The target is a JAB domain-containing protein from the archaeon Metallosphaera, possibly a single domain of it. The binder is an antibody Fv, and its site spans helices, strands and loops, mixing hydrophobic side chains with polar and charged ones.

Target sequence: MVHIKEKCGIIWNNRLIEIKNISSGSHDFLMDPEQFYRYIDGIQAIVHSHTELCSPSEEDLENMKVWRIPWIIASKSCIAAYLVTDVGVTQISIDPLFLEELKDFVMHLP

Starting Fv, numbered sequentially along each chain: VH: EVQLVESGAEVVKPGASVKMSCKASGYTSTGSYIHWIKQTPGQGLEWIGAIFPAIGKTSYTQKFKVKATLTSDKSSSTAYMQLSSLTSEDSAVYFCARTPPGNPNDLGYWGQGTSVTVSS VL: DIVMTQSPASLTVSLGQRATISCRASKSLKSVVGTNLHWYQQRPGQPPKLLIYLASILESGVPARFNGSGSGTDFTLNIHPVEEEDAATYYCQHFYNGIITFGSGTKLEIK

Predicted structure:
Amino acid sequence: MVHIKEKCGIIWNNRLIEIKNISSGSHDFLMDPEQFYRYIDGIQAIVHSHTELCSPSEEDLENMKVWRIPWIIASKSCIAAYLVTDVGVTQISIDPLFLEELKDFVMHLP
Amino acid sequence: EVQLVESGAEVVKPGASVKMSCKASGYTSTGSYIHWIKQTPGQGLEWIGAIFPAIGKTSYTQKFKVKATLTSDKSSSTAYMQLSSLTSEDSAVYFCARTPPGNPNDLGYWGQGTSVTVSS
Amino acid sequence: DIVMTQSPASLTVSLGQRATISCRASKSLKSVVGTNLHWYQQRPGQPPKLLIYLASILESGVPARFNGSGSGTDFTLNIHPVEEEDAATYYCQHFYNGIITFGSGTKLEIK
């Protein structure tokens, strides 16, 4: 079976920007820091793909503790957004105007 | 616990320059902006600008582009602001503030403030 | 450029009552997720302290009597019941494209 990396990106000034995933693993991602820091002055959310489920993995939960901004997880079947608060991880709403762009992000995943 | 410790109060003469510092201690990273905010007595908060130490990227309001210079030293986790050509209008408390890594949007950590008094 | 206007500039509230503070933006603050509108409390002689981020989410350690609401251009900070320690100046704040904008501030006094 072909090993497919997760796609990742950011929401920058209300636009989805795909960032190169430089991870060597199959179920994690590591954004290219040169690309990421180019957009740091307008970042609104982190985005990455899953193959099926849009719930956070254990690794996602650990990263959300470090990256206190909204986190969007998208697959062909679902899209969900999360934020870490003092009561835990909370699911938050996505502006419907941007759902089509997020669907396009995952449209070509296997 | 993350702390931002600012340099001490300054009393300076008109026309001089002052350079203040903001040092992070505890667990912190260079992946966040360091912001500088001016507050004069009886007035609100006025954003001066910010620096992103990892790449040295700076941003300023128009009002402060000439007045303020932001720098940083990554090895000491210290950000600096220099104010030039001081006048009595520059007498204020100057705060540094920062966000958690990857979040430039809110100011979760604040220094105690550096008081600058410009007197003849 | 976005202008942030707070009202009232000052209010006095009896202990135990409700304080309502408004912040109006000159343009909509909506983003893909949440709203980049934040609230700060500054007690006399202290630096500002983050109370609420993304319009409605309480910062860790902030009491539940603080409540942020609103969307688009109109935002509200409510404090109920007001306690003596709430005497402070409150600021809203927006961030966009490397620029921070603070509201004009609202001073809350307790009688």
């Amino acid at each position: 079976m072909v090993h497919i990396k997760e796609k990742c990106g950011i929401i920058w000034n209300n636009r989805l920007i795909e960032i190169k995933n430089i991870s060597s693993g199959s179920h994690d991602f590591l954004m290219d820091p040169e690309q990421f820091y180019r957009y740091i002055d307008g970042i609104q959310a982190i985005v990455h793909s899953h193959t099926e489920l849009c719930s956070p993995s254990e690794e996602d939960l650990e990263n959300m503790k470090v990256w206190r901004i909204p986190w969007i997880i998208a697959s062909k079947s679902c899209i969900a957004a999360y934020l870490v608060t003092d009561v835990g991880v909370t699911q938050i709403s996505i502006d419907p105007l941007f759902l089509e762009e997020l669907k396009d992000f995952v449209m070509h995943l296997p | 616990e993350v702390q931002l410790v600012e340099s001490g109060a300054e009393v300076v003469k008109p026309g001089a320059s002052v350079k203040m510092s903001c040092k992070a201690s505890g667990y912190t990273s260079t992946g966040s902006y360091i912001h500088w905010i001016k507050q004069t007595p009886g007035q609100g908060l006025e954003w001066i600008g910010a620096i992103f130490p990892a790449i040295g990227k700076t941003s300023y309001t128009q009002k402060f582009k000439v007045k303020a210079t932001l720098t940083s030293d990554k090895s000491s986790s210290t950000a600096y602001m220099q104010l030039s050509s001081l006048t009595s209008e520059d007498s204020a408390v100057y705060f540094c503030a920062r966000t958690p890594p990857g979040n430039p949007n809110d100011l979760g950590y604040w220094g105690q403030g550096t008081s600058v008094t410009v007197s003849s | 450029d976005i202008v942030m206007t707070q009202s009232p500039a000052s209010l006095t509230v009896s202990l135990g009552q409700r304080a309502t503070i408004s912040c109006r933006a000159s343009k909509s603050l909506k983003s893909v997720v949440g709203t980049n509108l934040h609230w700060y409390q500054q007690r006399p002689g202290q630096p500002p302290k983050l109370l609420i981020y993304l319009a409605s989410i309480l910062e860790s350690g902030v009491p539940a009597r603080f409540n942020g609401s609103g969307s688009g251009t109109d935002f509200t900070l409510n404090i109920h019941p007001v306690e003596e320690e709430d005497a402070a100046t409150y600021y809203c704040q927006h961030f966009y494209n490397g620029i921070i904008t603070f509201g004009s501030g609202t001073k809350l006094e307790i009688k």

At the start, the heavy chain lies against target Y37, I40, I43 and I69, while the light chain reaches N13, N14, P70, I72 and L83. Both chains contact target D41 and R68. All structures here are predicted, and every binding outcome is computed from their interfaces rather than measured. Each design is built on the running best, initially the starting Fv, and compared with it; only replacements that bring a predicted gain are carried forward.

The first design makes light-chain G98→S in CDR-L3, where glycine forms a backbone-to-backbone hydrogen bond with target D41. Predicted binding is unchanged. Serine keeps that bond, adds another and rests against D41, but these additions bring no evident benefit.

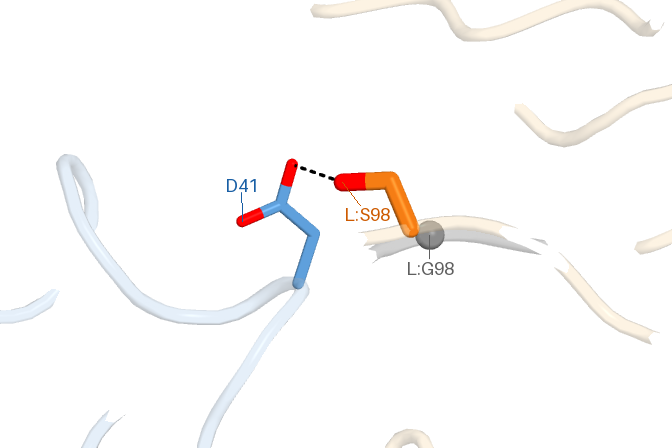
Light-chain G98→S beside target D41, with the old residue in gray, the new in orange and the target in blue. In every panel, a dashed line is a polar contact in that particular model; the text follows the consensus of the predictions, so the two can differ.

Next comes heavy-chain I55→L/G102→S. I55 in CDR-H2 lies against target Y37, while G102 in CDR-H3 grazes I40, I43, W67 and I69. The result is a large predicted loss. The Fv can no longer be placed reliably on the target, so contacts cannot show which replacement is responsible.

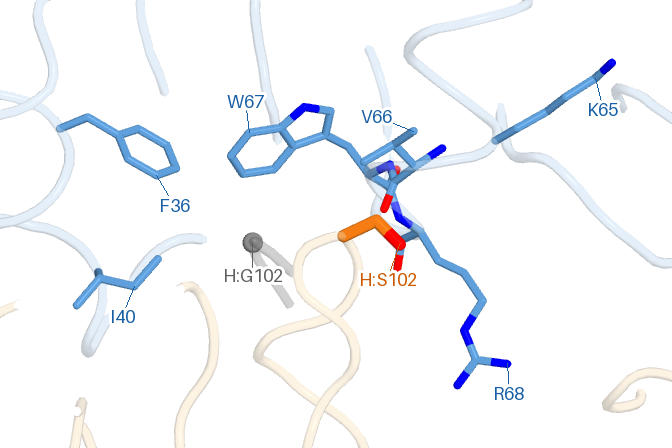
Heavy-chain G102→S, laid onto the earlier design's pose, among target F36, I40, K65, V66, W67 and R68.

Heavy-chain P104→T/light-chain G98→A alters a proline touching target I43 and the glycine bonded to D41. Predicted binding stays about level. Threonine finds no lasting contact, alanine touches D41 without the backbone bond, and light-chain Y96 leaves target N13. The proline appears dispensable, at least in this pairing.

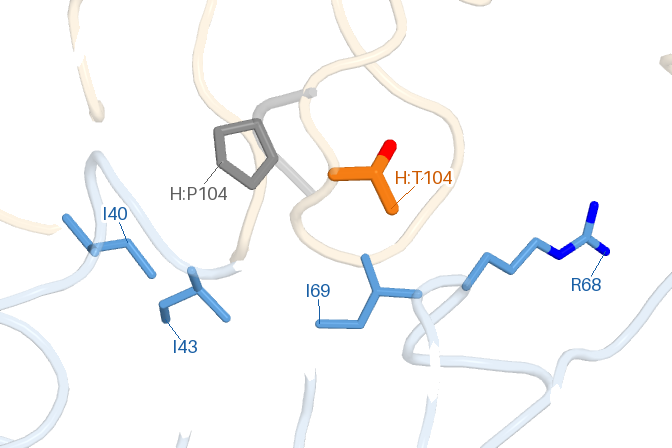
Heavy-chain P104→T near target I40, I43, R68 and I69.

Heavy-chain N103→H replaces an asparagine that hydrogen-bonds to the backbone of target R68 and sits against R68 and I69. This is predicted to impair binding severely, and no dependable bound arrangement emerges. The larger ring may not fit where the amide meets the target backbone.

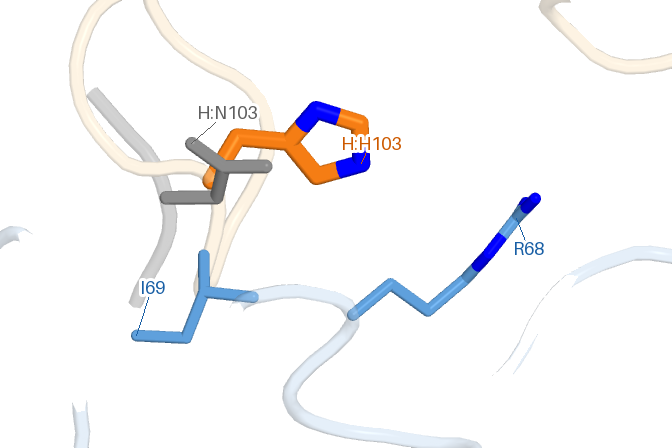
Heavy-chain N103→H beside target R68 and I69.

In CDR-L2, light-chain S60→G removes a side chain that only brushes target D86. Predicted binding is unchanged. The glycine backbone bonds to D86, and light-chain S31 gains a hydrogen bond to target Q44. Such polar contacts may do little more than replace bonds to water.

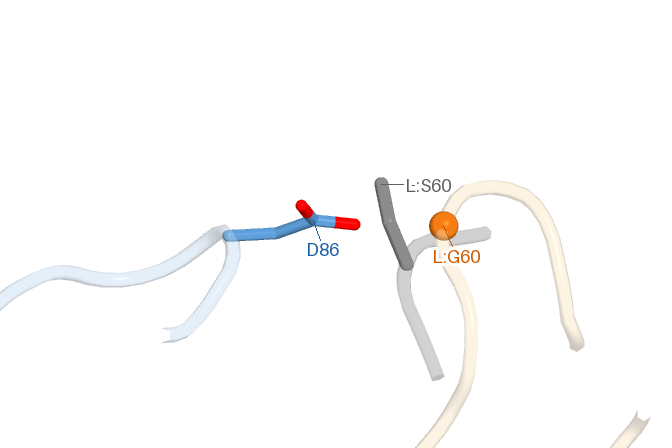
Light-chain S60→G beside target D86.

Light-chain S31→A/I57→Y changes a CDR-L1 serine that skims target N14, Q44 and D95, and a CDR-L2 isoleucine resting on L83 and T85. Predicted binding is improved, and this design becomes the running best. Alanine remains a marginal contact, while tyrosine lies against L83. Its broad ring may cover that hydrophobic side chain better, but neither replacement is tested alone.

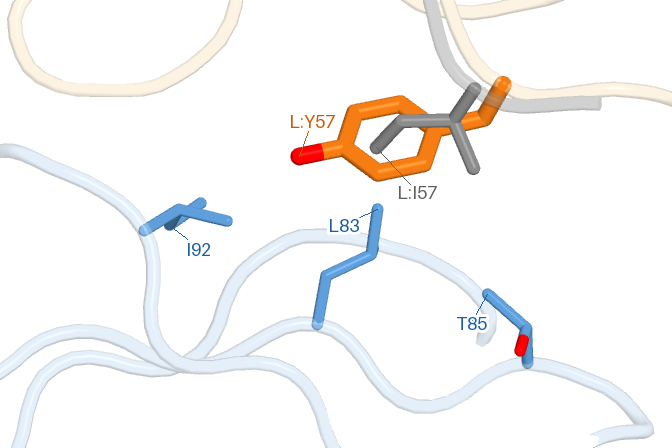
Light-chain I57→Y with target L83, T85 and I92.

Light-chain N36→H acts on a CDR-L1 residue that scarcely reaches target Q44. There is neither a predicted gain nor a loss. Histidine leans on Q44 and hydrogen-bonds to its backbone, so once again an extra bond to this residue makes little difference.

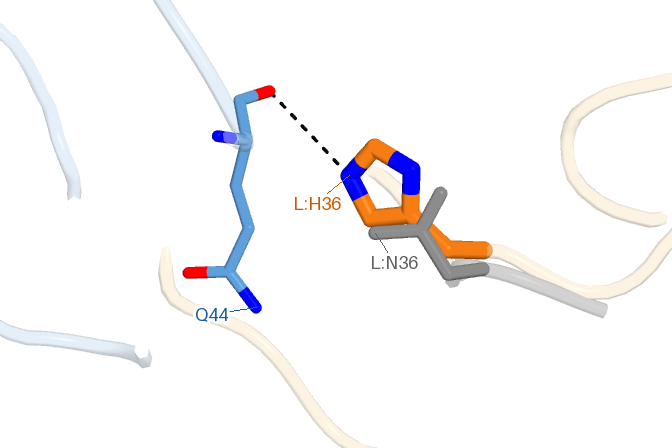
Light-chain N36→H beside target Q44.

In the same loop, light-chain K30→T replaces a lysine whose backbone hydrogen-bonds to target N14. Predicted binding holds steady. Threonine makes the same bond, probably because a main-chain contact asks little of the side chain.

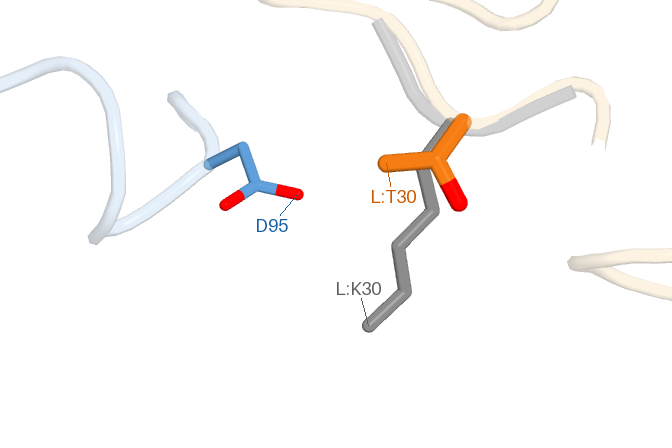
Light-chain K30→T near target D95.

The next design is heavy-chain F52→L/light-chain G98→I. The phenylalanine covers target Y37 and I40, and the glycine bonds to the backbone of D41. Predicted binding is reduced. Leucine only grazes I40; isoleucine keeps the backbone bond and touches D41, but neighboring light-chain N97 loses its backbone bond to target N13. Lost aromatic packing is a plausible cause, although isoleucine may also disturb a loop that tolerates the smaller serine and alanine.

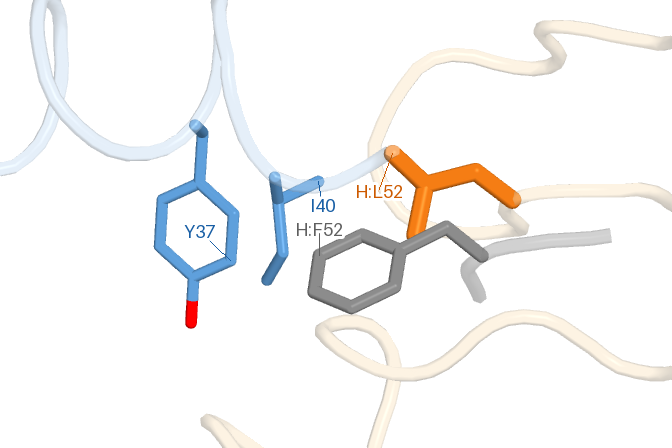
Heavy-chain F52→L with target Y37 and I40.

Light-chain L54→A/Y96→E exchanges a leucine seated on target P70 and L83 and a tyrosine lying against N13. The pair gives a predicted loss. Alanine hardly reaches L83, and glutamate has no stable partner. Light-chain K30 and N97 also lose backbone bonds to target N14 and N13, while new bonds appear at D41 and D86. Either replacement could be costly, since each removes packing.

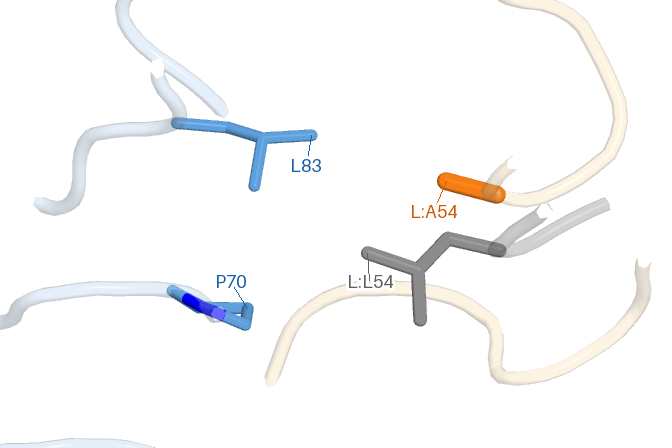
Light-chain L54→A with target P70 and L83.

Heavy-chain Y33→F takes the hydroxyl off a CDR-H1 ring that rests on target I40 and D41. It is predicted to improve binding and joins the running best. Phenylalanine keeps both contacts, heavy-chain P104 now meets D41, and light-chain F95 shifts from D41 to target G42. Without a hydroxyl to accommodate, the surrounding loops may settle more closely.

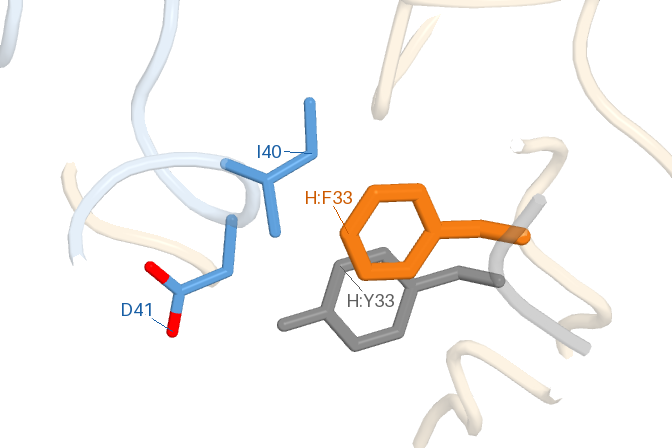
Heavy-chain Y33→F beside target I40 and D41.

Light-chain V33→I/Y57→N involves a valine set against target P70, I72 and I92, and the tyrosine now touching L83 and T85. Predicted binding is reduced. Isoleucine retains the valine's partners, whereas asparagine only brushes L83 and T85. Light-chain K30 also loses its bond to target N14 and a salt bridge to D95. Poorer cover of L83 would fit the earlier tyrosine result, though crowding by isoleucine is not excluded.

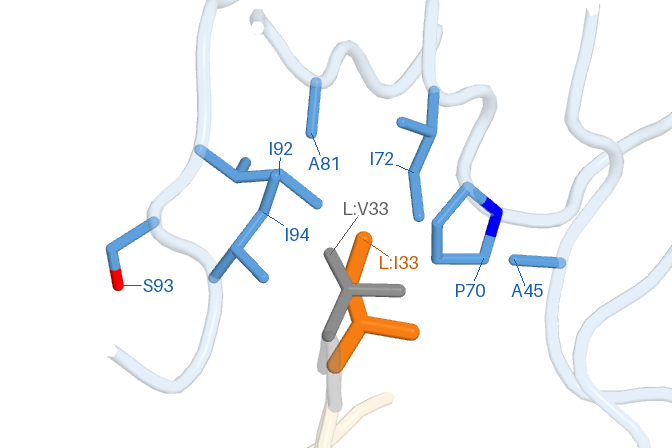
Light-chain V33→I among target A45, P70, I72, A81, I92, S93 and I94.

In CDR-H3, heavy-chain G102→P/G108→L replaces the glycine that skims target I40, I43, W67 and I69, and another with no consistent contact. The outcome is a predicted gain, and both enter the running best. Proline nestles against W67 and I69, leucine lightly touches R68, and heavy-chain P101 gains a backbone-to-backbone bond with R68. Proline may add hydrophobic contact while stiffening the loop, neither of which serine offers, but its share is not isolated.

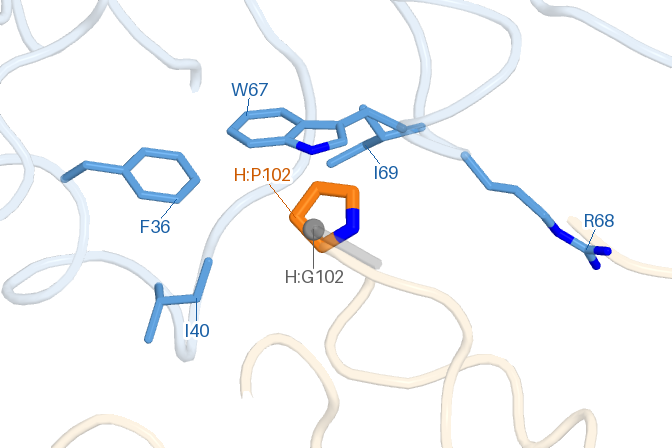
Heavy-chain G102→P among target F36, I40, W67, R68 and I69.

Light-chain Y96→T changes only the CDR-L3 tyrosine lying against target N13. It is predicted to impair binding. Threonine makes no persistent contact, light-chain N97 loses its packing and backbone bond to N13, and heavy-chain P101 loses its bond to target R68. N97 suffers the same losses in the glutamate design, suggesting that the ring helps hold this loop against the target.

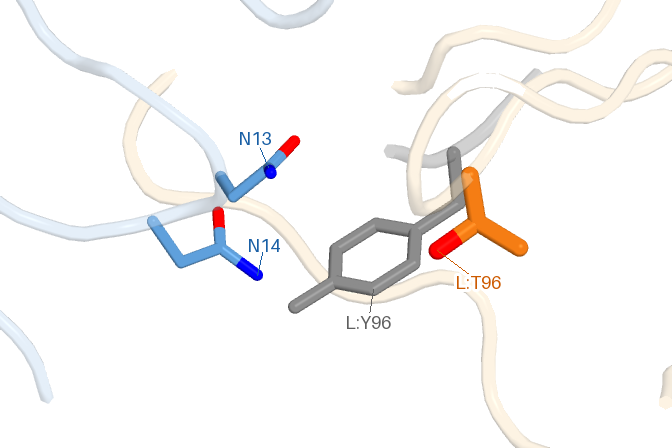
Light-chain Y96→T near target N13 and N14.

The best design overall carries heavy-chain Y33→F/G102→P/G108→L and light-chain S31→A/I57→Y. It shows a large predicted gain over the start, with a confidently modelled interface.

Final Fv: VH: EVQLVESGAEVVKPGASVKMSCKASGYTSTGSFIHWIKQTPGQGLEWIGAIFPAIGKTSYTQKFKVKATLTSDKSSSTAYMQLSSLTSEDSAVYFCARTPPPNPNDLLYWGQGTSVTVSS VL: DIVMTQSPASLTVSLGQRATISCRASKSLKAVVGTNLHWYQQRPGQPPKLLIYLASYLESGVPARFNGSGSGTDFTLNIHPVEEEDAATYYCQHFYNGIITFGSGTKLEIK

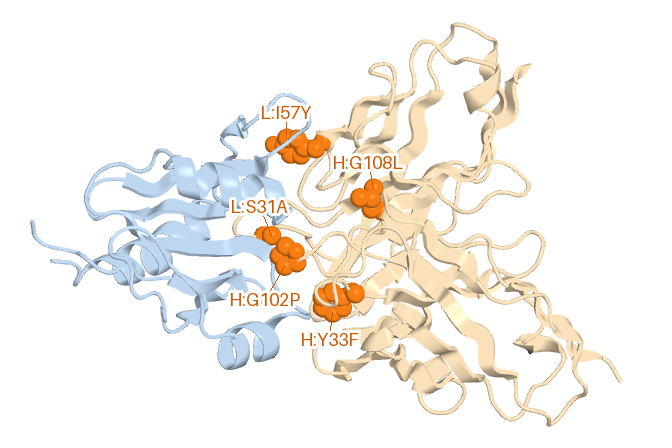
The final complex, with the target in pale blue, the binder in pale orange and side chains that differ from the start as orange spheres.

Against this target, the predictions favor well-fitted hydrophobic packing over additional hydrogen bonds. Around target Y37, I40 and D41, they prefer phenylalanine to tyrosine at heavy-chain 33, and probably an aromatic ring at heavy-chain 52. Target W67 and I69 suit heavy-chain P102, tested together with L108. The patch of target P70, I72 and L83 is best served by light-chain V33, L54 and Y57, the last introduced with A31, while target N13 favors tyrosine at light-chain 96. Salt bridges from heavy-chain K57 to target D41, and from heavy-chain D106 and light-chain E59 to target R68, are present at both start and finish, though their contribution is untested.

Light-chain 30, 36, 60 and 98 each tolerate some change. The predictions disfavor histidine at heavy-chain 103, the heavy-chain I55→L/G102→S pair, loss of the ring at light-chain 96, and the combinations that shrink heavy-chain 52 or light-chain 54 or 57.